A protein surface that mixes oily and charged side chains poses a double problem: a binder must cover the oily ones without leaving the charges buried and unpaired. Such is this site on the small ribosomal subunit protein bS6 from Chlamydiota. The structures and binding effects described here all come from prediction rather than measurement.

Target: MKKQKKQLYEGMFIISTHLSEDARNHALKRVTSKIETFDGKTEKVIEMGRKKLAYEIRMHKEGYYYLIYFNADTNILAELQREFHLNEDLLRFVLEKTDRVLESLEFKKLVETEG

Starting nanobody: QVQLVESGGGLVQAGGSLRLSCTASGRIFYRYELAWFRQAPGKEREFLATVDWGNGYSYYMDSVKGRFTISRDKGKNTVYLQMDSLKPEDTAVYYCTAAHLLFPEGKYWGQGTQVTVSS

Co-folded model of the target and the binder:
């Protein structure tokens, strides 16, 4: 029986630049593993690279941005947010419902056309 | 291009409250966040709070957590800052900003609204 409550989410995650590359990759894996712990399924991970922050967070002016698309039951989102809030390797995260997975090339169009 | 206009500033006694508003002139995409900063005389601009336009989740600096509340009304194209238990050190020009979550380098700024808290 398919569960009609599964929802596609777009998650933005910003990981500390103070981590080594290996530590950063482990931090990313912890994010996706946590999603799966709550019976979510990762559809796509897009690495956006190192970017300037809109404001300084915990002595960082830059961070590594990741965009993660995943399916999850809407009733587990509060627990996911609590877990991510406790993750000190994440400078910031934002979870949003969405109806489609975007390709990386579409990001430039979104900035220019969705104004 | 998005233009932001703040309002609601003014003079208030310590312990009082004010509600700031910031209305956008154009449509705001779900991937933007709106934020409030302030700048007191002789000080650098200070980030206070932000709200994700799409889902409404908010984040606050510890200095204002519990006293200030950020919120948004998508239908009115407006973000608010409810400021309670105001102190003289909250005196500043308050600025509204909008930034794309993934491309924050193109941040928009309002012209600011003055808040003065008297003893």
């Amino acid at each position: 029986m398919k569960k009609q409550k599964k929802q596609l989410y777009e998650g933005m995650f910003i990981i500390s630049t103070h981590l080594s590359e290996d530590a950063r990759n482990h931090a990313l894996k912890r994010v996706t593993s946590k999603i799966e712990t709550f019976d979510g399924k990762t559809e796509k991970v897009i690495e956006m690279g190192r970017k300037k922050l809109a404001y300084e967070i915990r002595m960082h002016k830059e961070g590594y941005y990741y965009l993660i698309y995943f399916n999850a039951d809407t009733n587990i989102l509060a627990e996911l947010q609590r877990e991510f809030h406790l993750n000190e390797d994440l400078l910031r995260f934002v979870l949003e419902k969405t109806d489609r997975v975007l390709e990386s090339l579409e990001f430039k169009k979104l900035v220019e056309t969705e104004g | 291009q998005v233009q932001l206009v703040e309002s609601g500033g003014g003079l208030v006694q310590a312990g009082g409250s004010l509600r700031l508003s910031c209305t956008a002139s154009g449509r705001i995409f779900y991937r933007y966040e709106l934020a409030w900063f302030r700048q007191a005389p002789g000080k650098e601009r200070e980030f206070l709070a932000t709200v994700d336009w799409g889902n409404g989740y908010s984040y606050y600096m510890d200095s204002v957590k519990g006293r200030f509340t950020i919120s948004r009304d998508k239908g009115k194209n407006t973000v608010y800052l409810q400021m309670d238990s105001l102190k003289p050190e909250d005196t500043a020009v308050y600025y509204c900003t909008a930034a794309h979550l993934l491309f924050p380098e193109g941040k928009y700024w309002g012209q600011g609204t003055q808040v003065t808290v008297s003893s």

Residues are numbered sequentially along each chain, not by an antibody scheme. Each mutant is made from and compared with the template, the best design so far. All replacements are in the binder.

Problem: Is the K107R mutant predicted to out-bind the template?

Solution: No, it ties. In CDR3, Lys107 hydrogen-bonds to the backbone of target Ala54, whereas arginine only grazes target Ala54 and Tyr55. That bond seems dispensable, and the template stands.

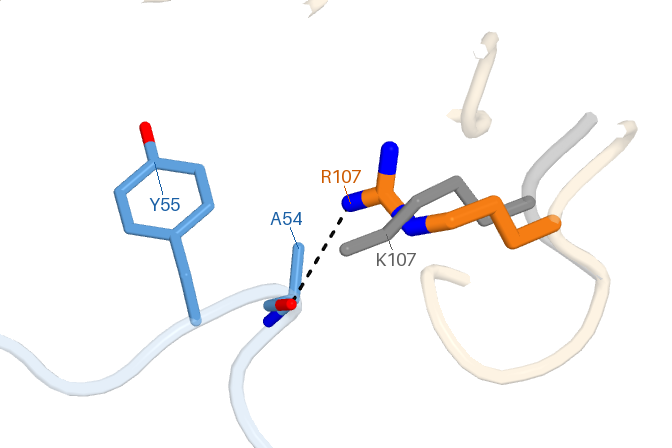
K107R near target Ala54 and Tyr55, with the old side chain gray, the new one orange and target residues blue. In every panel, a dashed line is a polar contact in that particular model; only those that persist from model to model count as bonds in the text.

Problem: Would R31E with G54S hurt predicted binding?

Solution: Yes, badly. In CDR1, Arg31 forms a salt bridge with target Glu10 and a hydrogen bond to target Tyr69, while Gly54 in CDR2 brushes target Glu96. The mutant has no reliable pose. Glutamate may repel Glu10, or serine may crowd the interface.

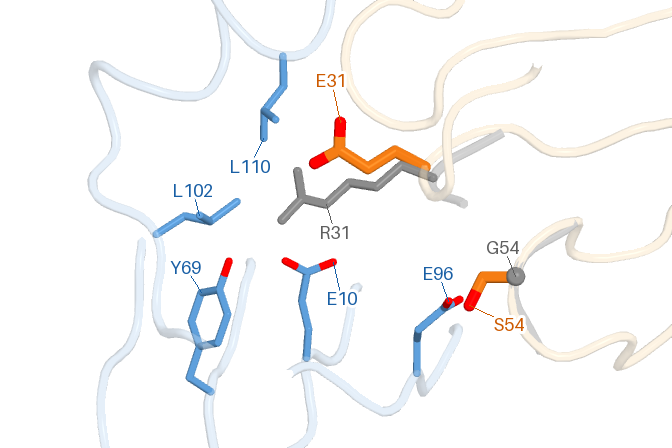
R31E and G54S laid onto the earlier pose, near target Glu10, Tyr69 and Glu96.

Problem: Characterise the predicted outcome of R31K with E105T.

Solution: Greatly impaired binding, with no dependable pose. Lysine keeps the charge of Arg31 but may not reproduce its bonds to target Glu10 and Tyr69. Glu105 in CDR3 only skims target Lys51, yet its replacement cannot be ruled out as the cause.

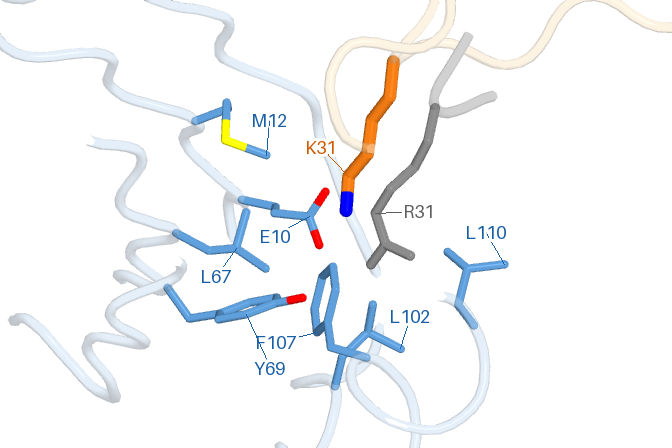
R31K beside target Glu10, Met12 and Tyr69.

Problem: Is L101N with P104H a predicted improvement?

Solution: No, a large step backward. In CDR3, Leu101 rests on target Met12 and Val94, and Pro104 on target Ala54. The mutant finds no convincing pose, perhaps because asparagine covers that oily patch poorly or because the loop needs proline's rigidity.

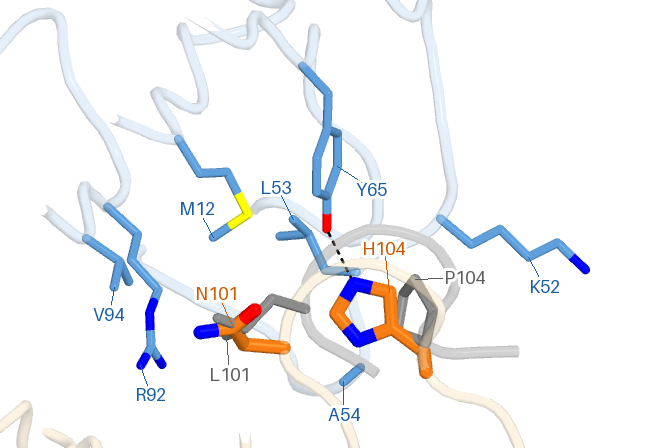
L101N and P104H near target Met12, Ala54 and Val94.

Problem: Can F29L out-bind the template in the model?

Solution: No, they are about level. Phe29 in CDR1 lies against target Gly115. Leucine lies against target Glu114 instead, which also gains a salt bridge from binder Arg31. Either hydrophobic side chain apparently serves, and Phe29 stays.

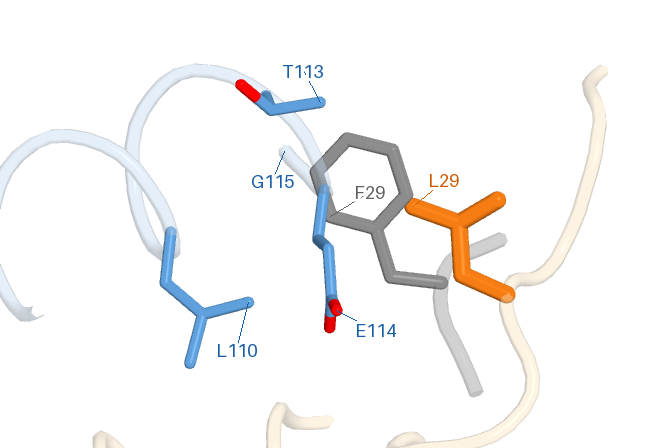
F29L beside target Thr113, Glu114 and Gly115.

Problem: Would Y59E hurt predicted binding?

Solution: No, it should help. Tyr59 in CDR2 has no consistent target contact, and glutamate merely brushes target Tyr55, so the contacts do not explain the gain. This mutant becomes the template.

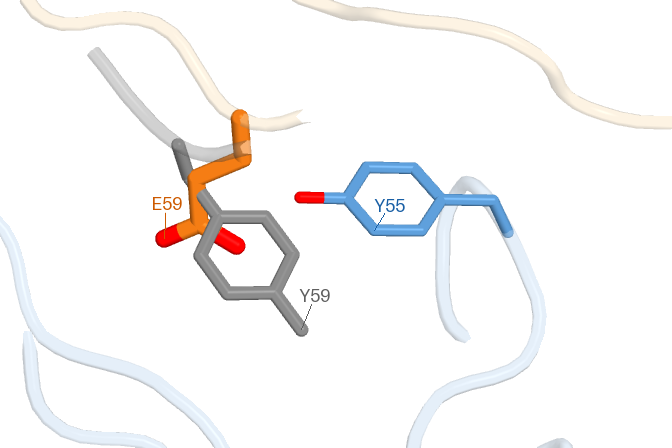
Y59E near target Tyr55.

Problem: Characterise the predicted outcome of E33D.

Solution: Severely impaired binding. Glu33 in CDR1 forms a salt bridge with target Arg92, while the mutant has no reliable pose. Aspartate has the same charge but is one carbon shorter, suggesting that reach matters.

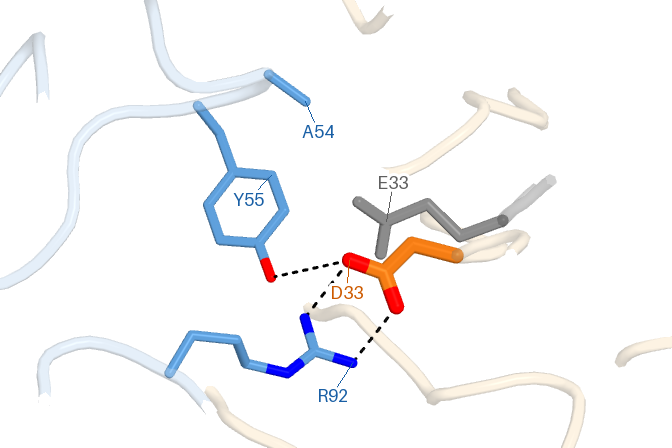
E33D near target Tyr55 and Arg92.

Problem: Is G26Y with F103M expected to improve on the template?

Solution: No, a step backward. Gly26 in CDR1 grazes target Val111, but tyrosine finds no lasting contact. In CDR3, Phe103 covers target Met48, Glu106 and Phe107; methionine keeps Phe107 and trades the others for Val111. Binder Leu4 and Ile28 also leave target Leu110. Either replacement could be responsible.

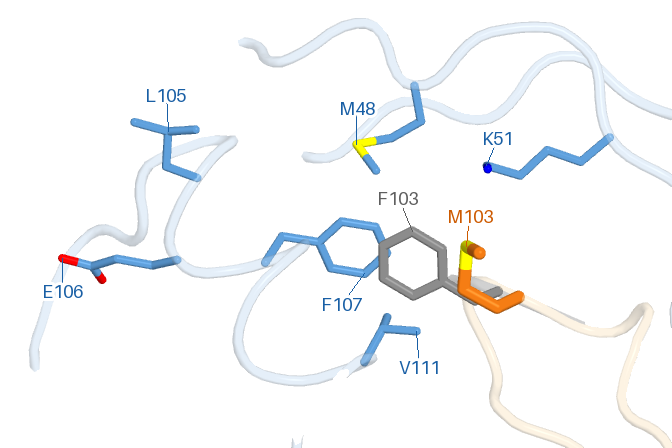
F103M among target Met48, Glu106, Phe107 and Val111.

Problem: Can D52N with L102M out-bind the template in the model?

Solution: Yes, by a wide margin. In CDR2, Asn52 keeps aspartate's contact with target Val94 but gives up its salt bridge with target Arg92. In CDR3, Met102 retains leucine's contacts with target Met12 and Met48, exchanges Leu67 for Tyr65 and Phe107, and makes a backbone hydrogen bond to target Lys51. The pose shifts.

Flexible methionine may fit this hydrophobic patch better, and neutral asparagine may sit more comfortably near target Glu96. Their contributions cannot be separated, and both enter the template.

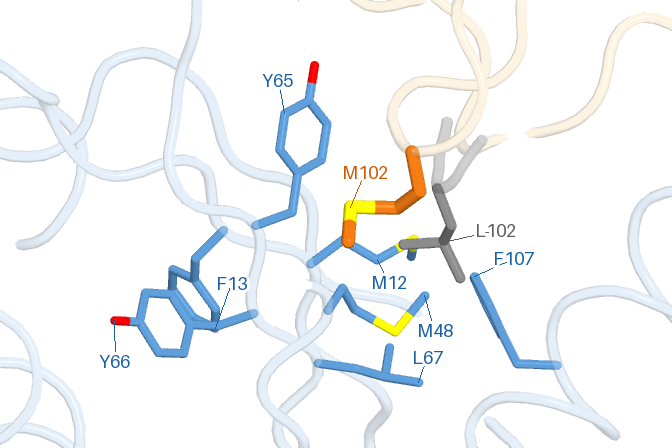
L102M among target Met12, Met48, Tyr65, Leu67 and Phe107.

Problem: Would E33D hurt predicted binding in this new template?

Solution: Yes, severely. Aspartate keeps the salt bridge with target Arg92, but binder Tyr30 and Asn52 lose target Val94, and binder Arg31 switches from target Glu96 to Glu10. The shorter acid may reach its partner only at the expense of neighbouring contacts.

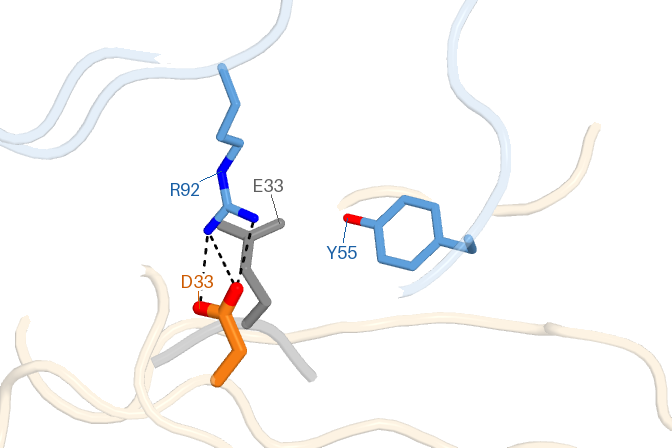
E33D beside target Tyr55 and Arg92.

Problem: Characterise the predicted outcome of F29S.

Solution: Impaired binding. Phe29 now packs against target Glu114, which serine scarcely reaches. Binder Tyr30 and Arg31 gain bonds to target Glu10, but these apparently do not make up for the lost bulk.

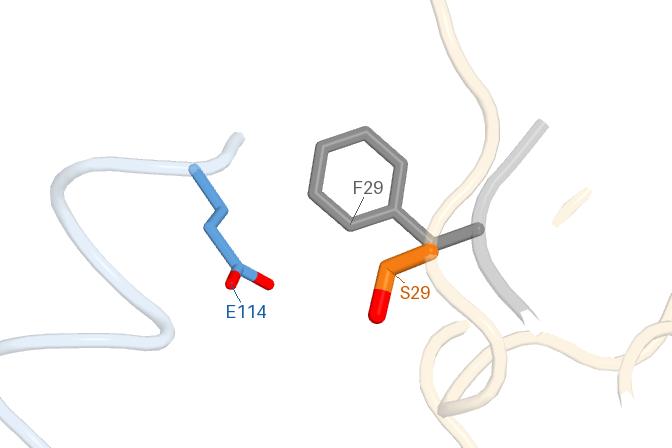
F29S beside target Glu114.

Problem: Is Y57D a predicted improvement?

Solution: No, a large step backward. Tyr57 in CDR2 lies against target His85 and Phe93, and its backbone hydrogen-bonds to target Arg92. Aspartate only brushes Arg92, and binder Glu59 moves from target Arg58 to Arg92. A small acid probably cannot replace the ring's broad packing surface.

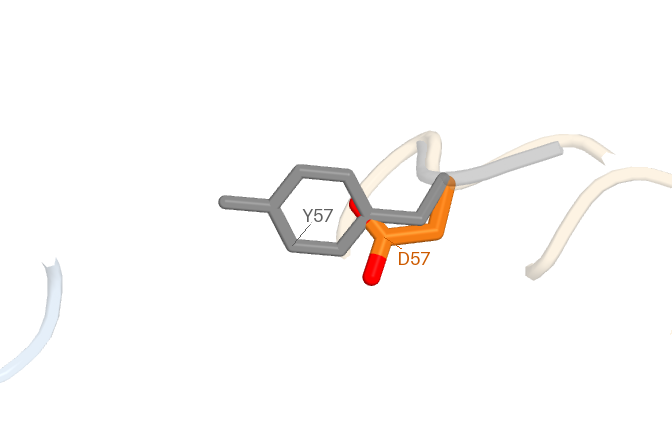
Y57D with the old binder laid onto the new pose, and no target residue close enough to draw.

Problem: Is L101Y predicted to out-bind the template?

Solution: Yes, it is. Leu101 now contacts target Ile14, Arg92, Phe93 and Val94. In a shifted pose, tyrosine packs against target Met12, Val94 and Glu96 and hydrogen-bonds to Glu10, while binder Phe29 and Tyr32 gain target Thr113 and Glu114, respectively. A ring tipped with a hydroxyl seems well suited to an oily patch edged with acids. Tyr101 joins the template.

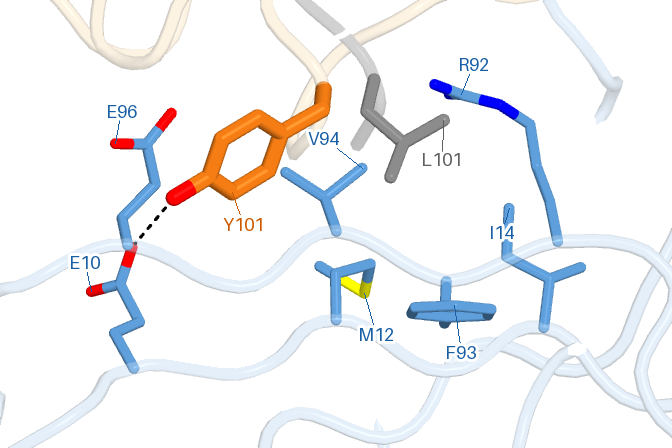
L101Y among target Glu10, Met12, Val94 and Glu96.

Problem: Would F29S hurt predicted binding with Tyr101 in place?

Solution: Yes, it should. Phe29 covers target Thr113 and Glu114, while serine just grazes Glu114. Binder Met102 also loses target Met12. Since leucine was tolerated earlier, hydrophobic bulk probably matters more here than aromaticity.

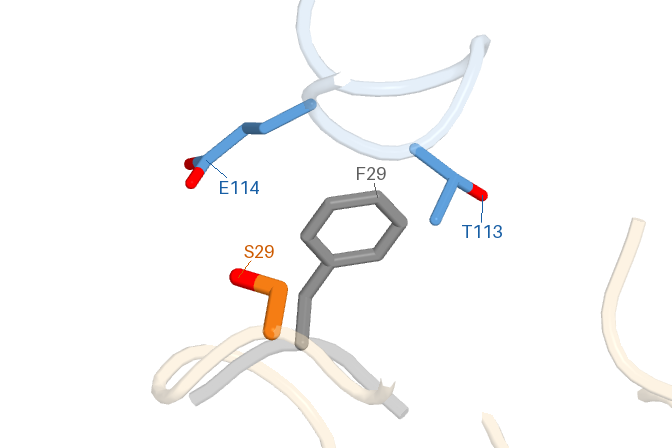
F29S beside target Thr113 and Glu114.

Problem: Characterise the predicted outcome of G54V.

Solution: Greatly impaired binding. Valine presses against target Glu96, which glycine hardly meets, but binder Phe29, Tyr32 and Phe37 lose contacts with target Thr113, Glu114 and Tyr55, respectively. A side chain here may displace the binder or strain CDR2, which would also fit the mutant containing G54S.

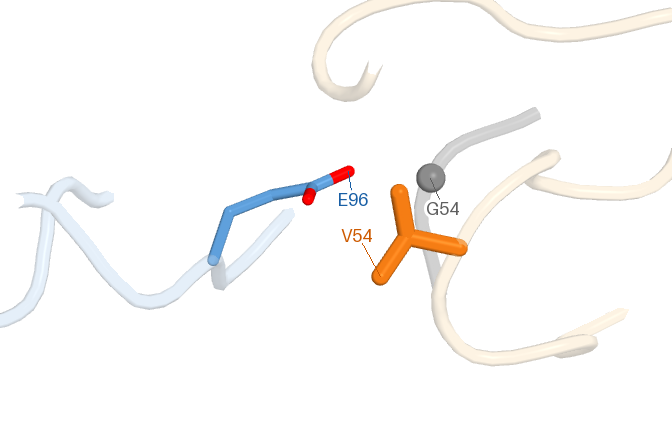
G54V beside target Glu96.

Problem: Is Y101I expected to improve on the template?

Solution: No, a large step backward. Isoleucine packs against target Met12, Ile14, Arg92 and Val94 but cannot make tyrosine's hydrogen bond to Glu10. The pose shifts, and binder Phe29 and Tyr32 lose target Thr113 and Glu114. Hydrophobic packing alone seems unable to hold the favoured arrangement.

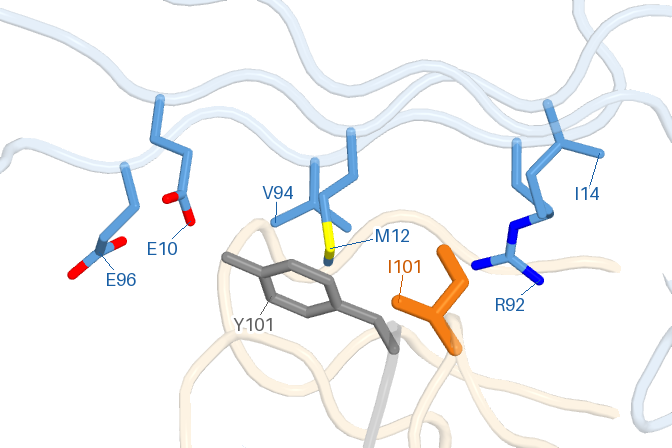
Y101I among target Glu10, Met12, Ile14, Arg92 and Val94.

The best design carries D52N, Y59E, L101Y and L102M. It has a confidently modelled interface and is predicted to bind far better than the starting nanobody.

Final nanobody: QVQLVESGGGLVQAGGSLRLSCTASGRIFYRYELAWFRQAPGKEREFLATVNWGNGYSEYMDSVKGRFTISRDKGKNTVYLQMDSLKPEDTAVYYCTAAHYMFPEGKYWGQGTQVTVSS

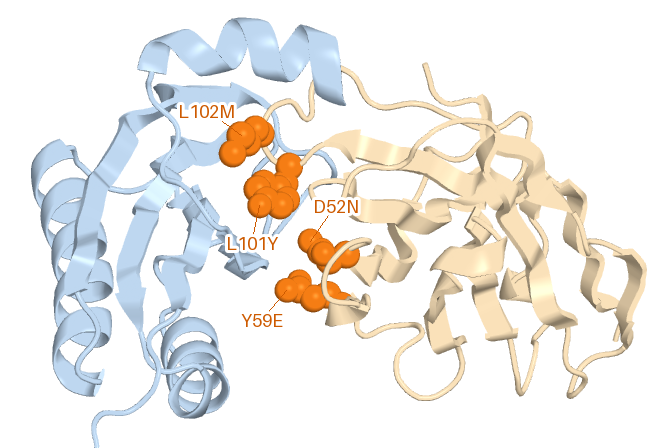
The final complex, with the target pale blue, the binder pale orange and side chains that differ from the start as orange spheres.

Against this target, the predictions favour a CDR3 that covers the hydrophobic centre while pairing with its charged rim. Binder Tyr101 does both, covering target Met12 and Val94 and bonding to Glu10. Binder Met102 and Phe103 extend the cover across target Met48, Leu67, Phe107, Leu110 and Val111. Met102 and neutral Asn52, which bonds to target Glu96, are supported only as a pair.

Around that centre, the predictions favour a full-length glutamate at binder position 33 for target Arg92, a bulky hydrophobic residue at 29 for target Thr113 and Glu114, and tyrosine at 57 for target His85. They also prefer glycine at 54 and, for unclear reasons, glutamate at 59. Binder Arg31, bridging target Glu10 and Glu114, looks worth keeping, although it is never replaced alone.

The changes to avoid, by these predictions, are shortening the acid at binder position 33, putting small polar residues at 29 or 57, adding bulk at 54, and swapping Tyr101 for a purely aliphatic side chain.